Changing a minibinder against a DUF3489 domain-containing protein

The target is a DUF3489 domain-containing protein from Alphaproteobacteria.

Target sequence: MPRKLKAEAAPETTARSPSKLDRLVAMLTREEGADMPTMIEATGWQAHSIRGAMASALKKKGHTVSSEKVGERRVWRSSTPTQEAQS

Starting binder sequence: SREEAEREIKELIELLKILVRGGYDDFAISSTIFAILDKIVENPEAFDRGAELLANYKRSVKSPHVAKMILEAAEDYAEDVPHPRAKKLLEILQ

A model of the two together, with the target as the first chain:
């Protein structure tokens, strides 16, 4: 079996791997967006780290993230990024 | 417990101070702010003390950027978290 990502997910300050951040971006740029439980499961981060990422790291990458209540759930979505930094 | 919650809030605020003084990135700072908001809102008996401690820090911090991060985090939190204390906390921090 492949290694599980769940329990080993590093604390919010030490495990900001590009792949987890990239995964978060991928989910948020989809048409359907993502709710908090889905983002937690996909990253292994706690909610406060995901909120921190949306308010800081994702904004720095050009993502404008907003939320909307859809039925009983709150769903986050990003607008399309304007530009990706290269260097 | 009440004492434990207040201690955890104090410790997280101390961590926040360390991150700010150390020039850590906004992800680290913002994540810690949201952790503080969680602890304050989730612990009703520590709410008044925790909110006071965070408000005092926000007023004393020299960085306008950090003060703005705290306010904006509280605004986002009150919008996204369906808890009456989240809105009350925002009012205290304004």
């Amino acid at each position: 079996m492949p290694r599980k990502l769940k329990a080993e997910a590093a604390p919010e300050t030490t495990a900001r791997s590009p792949s987890k951040l990239d995964r978060l971006v991928a989910m948020l740029t989809r048409e359907e967006g993502a709710d908090m439980p889905t983002m937690i499961e996909a990253t292994g981060w706690q909610a406060h780290s995901i909120r921190g990422a949306m308010a800081s790291a994702l904004k720095k990458k050009g993502h404008t993230v907003s939320s909307e209540k859809v039925g009983e759930r709150r769903v986050w979505r990003s607008s399309t990024p304007t530009q990706e930094a290269q260097s | 417990s009440r004492e434990e919650a207040e201690r955890e809030i104090k410790e997280l605020i101390e961590l926040l101070k360390i991150l700010v003084r150390g020039g850590y990135d906004d992800f680290a700072i913002s994540s810690t702010i949201f952790a503080i908001l969680d602890k304050i809102v989730e612990n009703p008996e520590a709410f008044d003390r925790g909110a006071e401690l965070l408000a005092n820090y926000k007023r004393s911090v020299k960085s306008p950027h950090v003060a703005k991060m705290i306010l904006e985090a509280a605004e986002d939190y009150a919008e996204d978290v369906p808890h009456p204390r989240a809105k009350k906390l925002l009012e205290i921090l304004q």

All structures and binding outcomes here are computed predictions rather than measurements.

Problem 1. In the binder's second helix, Phe34 lies against target His48, Arg51, Gly52 and Ala55. What happens when Phe34→Tyr is combined with Glu11→Gln in the first helix and Pro82→Asp in a loop, both at positions without lasting target contact?

Solution. Predicted affinity is about the same, and the starting sequence remains the working design. The binder shifts, and Tyr34 keeps the old contacts except target Ala55. A similar aromatic ring seems acceptable in this combination.

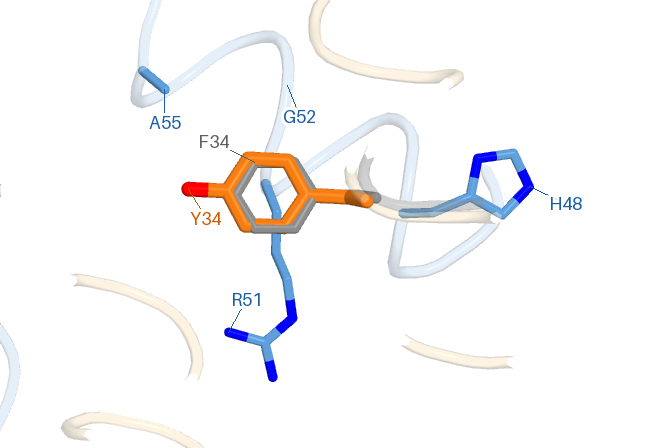
Binder Phe34→Tyr, with the old side chain in gray, the new one in orange, and target His48, Arg51, Gly52 and Ala55 in blue. Dashes in these pictures mark polar contacts in a single prediction; a bond that most other predictions lack is treated as absent in the text.

Problem 2. Binder Phe27, in the second helix, covers target Trp45, Ser49, Gly52 and Ala53, while binder loop residue Asp25 grazes target Arg16. How do Asp25→Gln, Phe27→Leu and Phe34→Tyr fare together?

Solution. Predicted affinity falls sharply. The binder moves, Gln25 has no regular partner, Leu27 reaches only target Ala53, and Tyr34 again misses target Ala55. Losing the broad ring at position 27 is the likeliest cause, though this step does not isolate it.

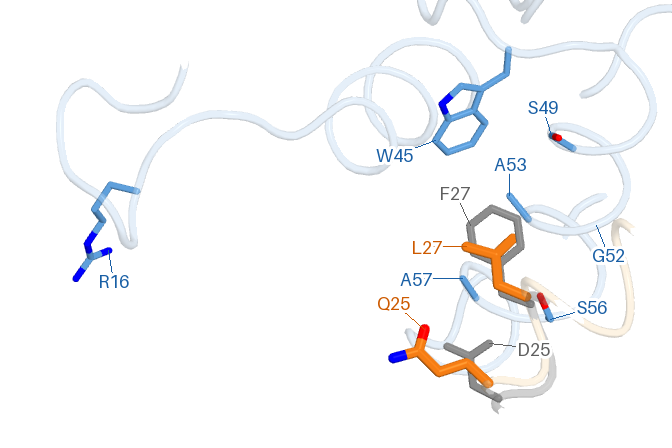
Binder Phe27→Leu and Asp25→Gln, with target residues including Arg16, Trp45, Ser49, Gly52 and Ala53.

Problem 3. Asp80, in the binder's fourth helix, forms a salt bridge with target Arg51, hydrogen-bonds to target Ser67 and rests against target Arg74 and Trp76. What follows from Asp80→Glu, together with Glu11→Gln and the loop change Tyr24→Phe, both outside the interface?

Solution. The set is predicted to stabilize the complex and becomes the working design. In a shifted pose, Glu80 keeps the salt bridge and packing, and trades the bond to target Ser67 for a backbone hydrogen bond with target Arg74 and a hydrogen bond to target Trp76. Binder Gln11 and Phe24 stay unengaged. Glutamate's extra methylene may carry the same charge to a better position, but the credit belongs to the three changes jointly.

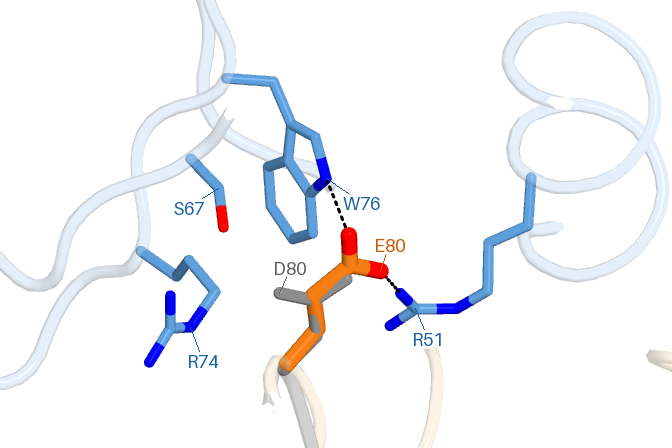
Binder Asp80→Glu, with target Arg51, Ser67, Arg74 and Trp76.

Problem 4. Binder Ser30 touches target Gly52, a helical turn from binder Phe34, while Leu19 in the binder's first helix has no regular target partner. What do Leu19→Gln, Ser30→Ala and Phe34→Trp do?

Solution. They are predicted to be very damaging and are dropped. The binder can no longer be placed reliably, so there are no new contacts to interpret. Tryptophan might crowd the target helix, or glutamine might disturb the binder's fold.

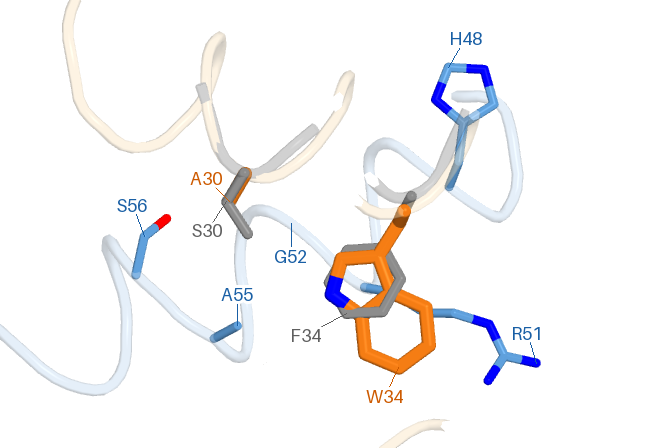
Binder Phe34→Trp and Ser30→Ala, with target His48, Arg51, Gly52, Ala55 and Ser56.

Problem 5. The binder's Phe27 and Phe34 rings both meet the target helix around Gly52. What is the effect of Phe27→Tyr and Phe34→Gln, along with the loop reversal Phe24→Tyr?

Solution. This step is expected to hurt badly and is not kept. No dependable bound arrangement emerges. Both interface changes add polarity where nonpolar rings lay, which may make burial costlier, but their separate effects are unknown.

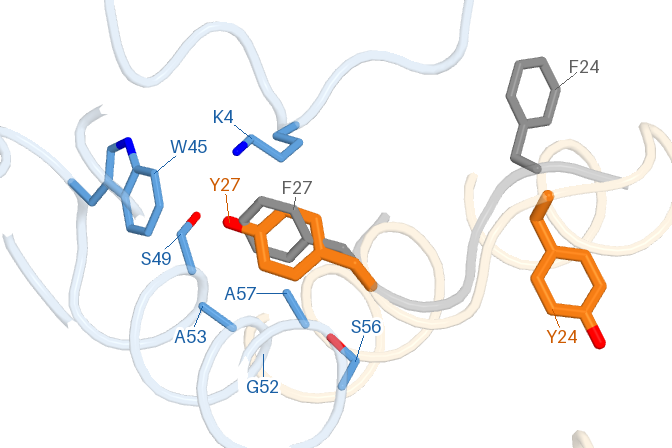
Binder Phe27→Tyr and Phe24→Tyr laid onto the earlier pose, with target residues including Trp45, Ser49, Gly52 and Ala53.

Problem 6. Gly22, in the binder's first helix, makes no persistent contact with the target. Does Gly22→Glu matter?

Solution. Predicted affinity falls steeply, so glycine stays. The binding pose becomes uncertain, and contacts do not explain why. The fold may need glycine's small size or unusual backbone angles here.

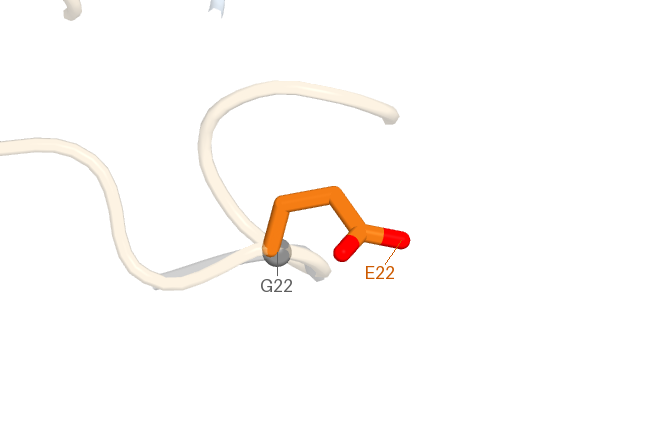
Binder Gly22→Glu laid onto the earlier pose, with no target residue close enough to draw.

Problem 7. Binder loop residue Pro82 does not regularly touch the target. How does Pro82→Asp fare by itself?

Solution. It is predicted to destabilize the complex greatly and is discarded. No trustworthy pose remains. The same change was tolerated within step 1, so its effect apparently depends on the surrounding sequence. Perhaps proline's rigidity matters more with binder Glu80 nearby.

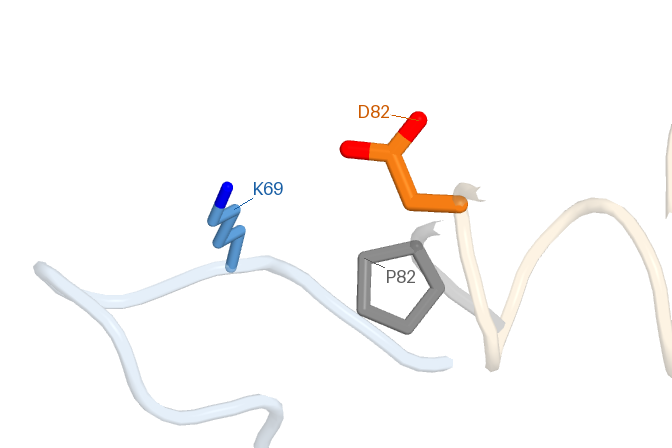
Binder Pro82→Asp laid onto the earlier pose, with target Lys69.

Problem 8. Binder Leu19 lies off the interface in the first helix. What does Leu19→Gln do alone?

Solution. The change is expected to hurt severely, and leucine is retained. The binder shifts, although Gln19 does not engage the target either. Leucine may support the packing between the binder's helices, a job a polar amide would do poorly. This change could have been enough to spoil step 4.

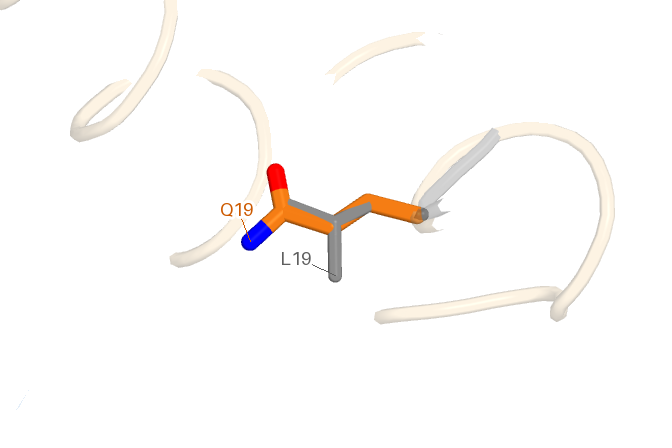
Binder Leu19→Gln, with the old binder laid onto the new pose and no target residue near enough to draw.

Problem 9. Ala28 sits near the start of the binder's second helix, without a consistent target contact. What comes of Ala28→Pro?

Solution. Predicted affinity rises, and Pro28 joins the working design. Proline gains no lasting contact itself, but binder Ser31 acquires hydrogen bonds to target His48 and Ser49. Proline often fits the first turn of a helix, and its restricted backbone may set this one in a favorable position.

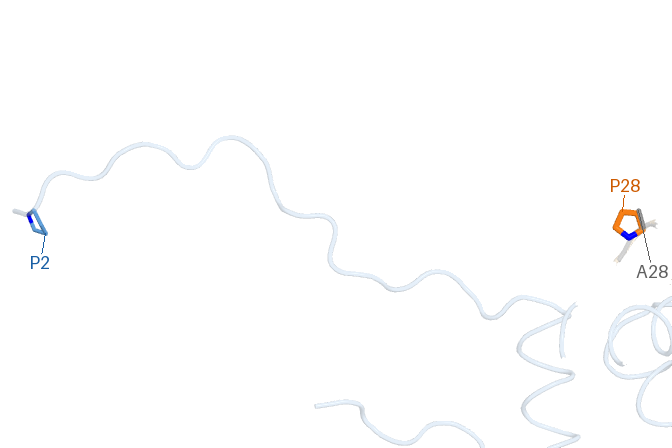
Binder Ala28→Pro, with target Pro2.

Problem 10. Binder Phe34 still rests on target His48, Arg51, Gly52 and Ala55. What happens with Phe34→Trp alone?

Solution. It is predicted to be strongly damaging, so phenylalanine stays. Trp34 touches target His48 and Arg51 but loses Gly52 and Ala55. The larger ring probably cannot settle into the shallow surface these small residues form.

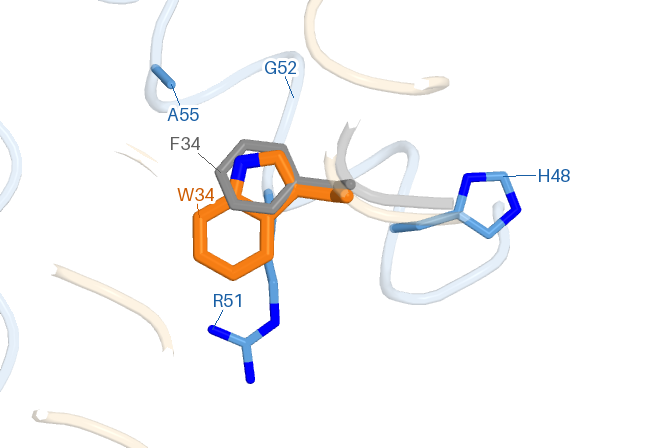
Binder Phe34→Trp, with target His48, Arg51, Gly52 and Ala55.

Problem 11. Binder Ser30 sits against target Gly52. How does the complex respond to Ser30→Ala alone?

Solution. The change is predicted to be tolerated, with no clear gain, and the working design keeps serine. Ala30 makes the same contact, suggesting that a small side chain suffices and the hydroxyl adds little.

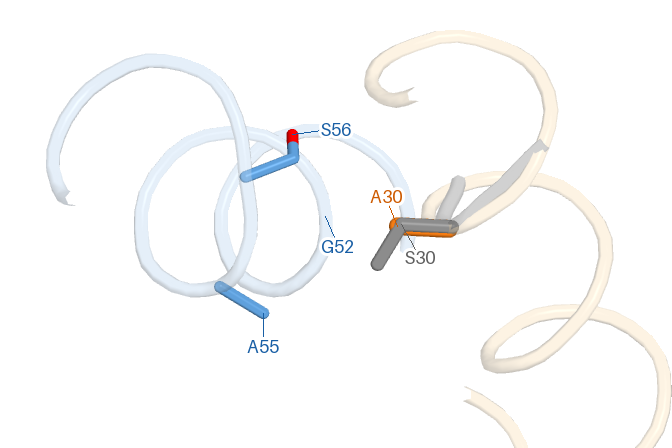
Binder Ser30→Ala, with target Gly52, Ala55 and Ser56.

Problem 12. Binder Phe27 now spans target Trp45, Gly52, Ala53 and Ala57. What does Phe27→Gln do?

Solution. Predicted affinity falls a long way, and the change is set aside. Gln27 retains only target Ala53, and binder Ser31 loses the hydrogen bonds gained in step 9. A flexible, polar side chain seems unable to cover this largely nonpolar patch or hold its neighbors in place.

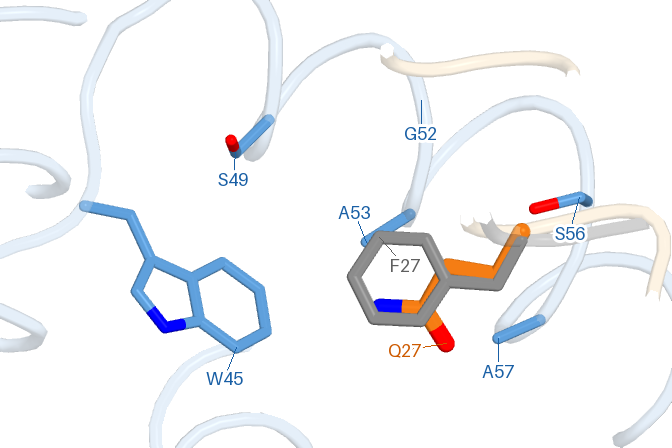
Binder Phe27→Gln, with target residues including Trp45, Gly52, Ala53 and Ala57.

Problem 13. On that same target patch, what is the result of binder Phe27→Tyr, which adds a hydroxyl to the ring?

Solution. Tyrosine is predicted to destabilize the complex severely and is not adopted. It touches target Gly52 and Ala53 but loses Trp45 and Ala57. The hydroxyl may lack room or a hydrogen-bond partner, so being aromatic is apparently not enough.

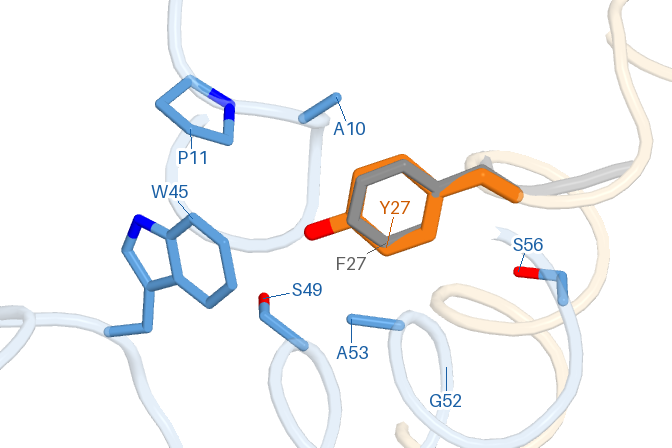
Binder Phe27→Tyr, with the old binder laid onto the new pose and target residues including Trp45, Ser49, Gly52 and Ala53.

Problem 14. The binder's own Ala55, in its third helix, and Val66, in its fourth, have no regular target partners. How do Ala55→Leu and Val66→Ala fare with Phe34→Tyr, whose original ring lies along the target helix?

Solution. Together they are expected to hurt, and the working design stands. Tyr34 contacts target His48, Arg51 and Gly52 but not target Ala55. That pattern was tolerated in step 1, so altered packing inside the binder may contribute here.

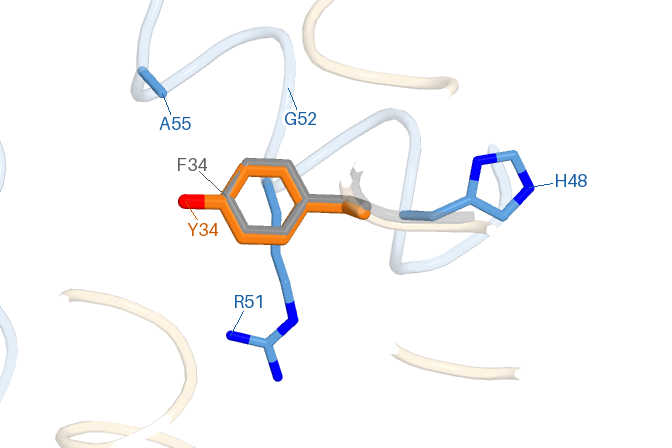
Binder Phe34→Tyr, with target His48, Arg51, Gly52 and Ala55.

Problem 15. Glu4, early in the binder's first helix, is outside the interface. What does the charge reversal Glu4→Arg bring?

Solution. Predicted affinity is essentially unchanged, and glutamate is kept. Arg4 also stays clear of the target, as would fit an exposed position that accepts either charge.

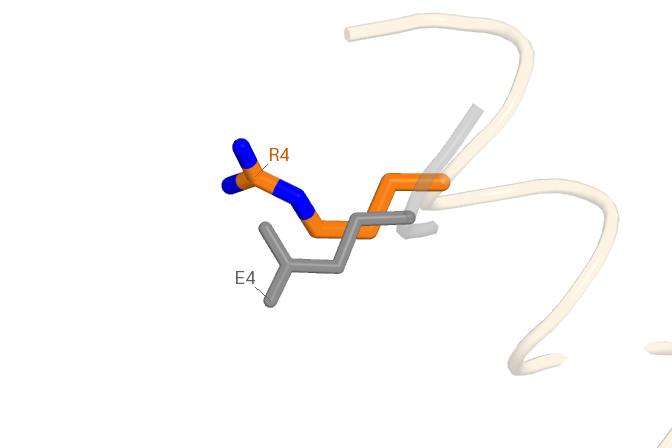
Binder Glu4→Arg, with no target residue within drawing range.

Problem 16. Ala35, in the binder's second helix, touches target His48. What follows from Ala35→Ile?

Solution. The change is predicted to be highly damaging, so alanine remains. The binder has no well-defined placement. Isoleucine's branched bulk probably does not fit where the binder passes so close to the target histidine.

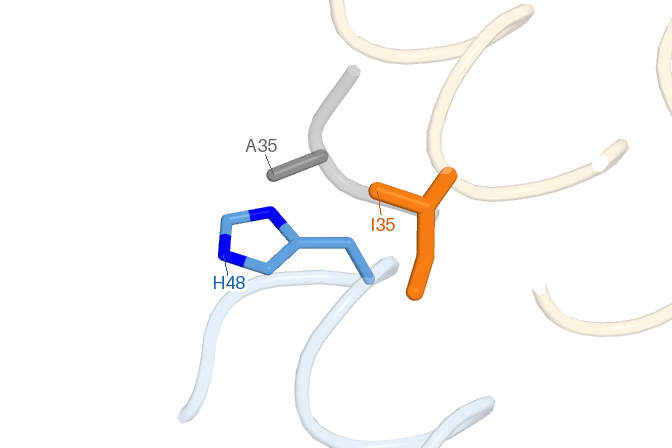
Binder Ala35→Ile, with target His48.

Problem 17. Binder Ser30 contacts target Gly52, whereas binder Pro28 and the third-helix residue Arg59 lack stable target contacts. What do Pro28→Val, Ser30→Thr and Arg59→Lys do together?

Solution. Predicted affinity falls sharply, and none is carried forward. The pose is too uncertain to read. Removing proline may undo its earlier benefit, and threonine's extra methyl may crowd target Gly52, but no single change can be blamed.

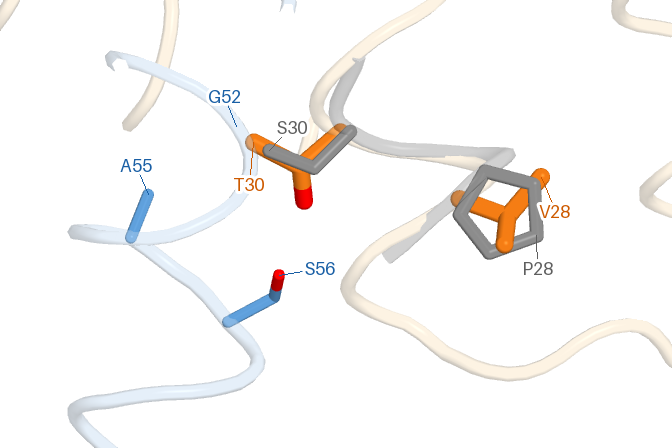
Binder Ser30→Thr and Pro28→Val laid onto the earlier pose, with target Gly52, Ala55 and Ser56.

The best design overall is the one from step 9, carrying Glu11→Gln, Tyr24→Phe, Ala28→Pro and Asp80→Glu. Its predicted affinity exceeds that of the start, and its interface is modelled with confidence.

Final binder sequence: SREEAEREIKQLIELLKILVRGGFDDFPISSTIFAILDKIVENPEAFDRGAELLANYKRSVKSPHVAKMILEAAEDYAEEVPHPRAKKLLEILQ

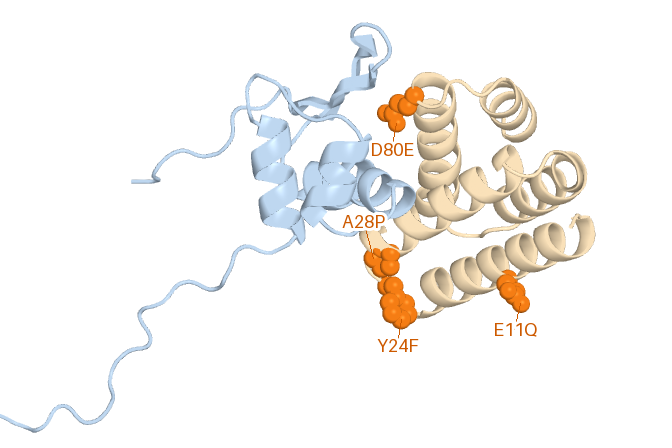
The whole final complex, with the target in pale blue, the binder in pale orange and side chains that differ from the start as orange spheres.

The predictions favor a binder whose second helix lies closely against the target helix around Gly52. Phenylalanine is preferred at binder position 27, where both glutamine and tyrosine are costly. It also suits position 34, where tryptophan is predicted to be damaging and tyrosine appears only in combinations that are neutral at best. Around these rings, small binder side chains are favored: serine or alanine at 30, alanine at 35, and Ser31 to hydrogen-bond with target His48 and Ser49, apparently helped by Pro28.

The binder's fourth helix supplies the charged side of the modelled interface. Its Glu80 pairs with target Arg51 and engages target Arg74 and Trp76, its Glu79 makes a backbone hydrogen bond with target Arg74, and its Glu72 forms a salt bridge with target Lys59. The predictions favor keeping this acidic face while avoiding polarity at binder position 27 and extra bulk at 34 and 35. They also favor retaining binder Leu19, Gly22 and Pro82, where a single change can sharply lower predicted affinity even though none holds the target directly.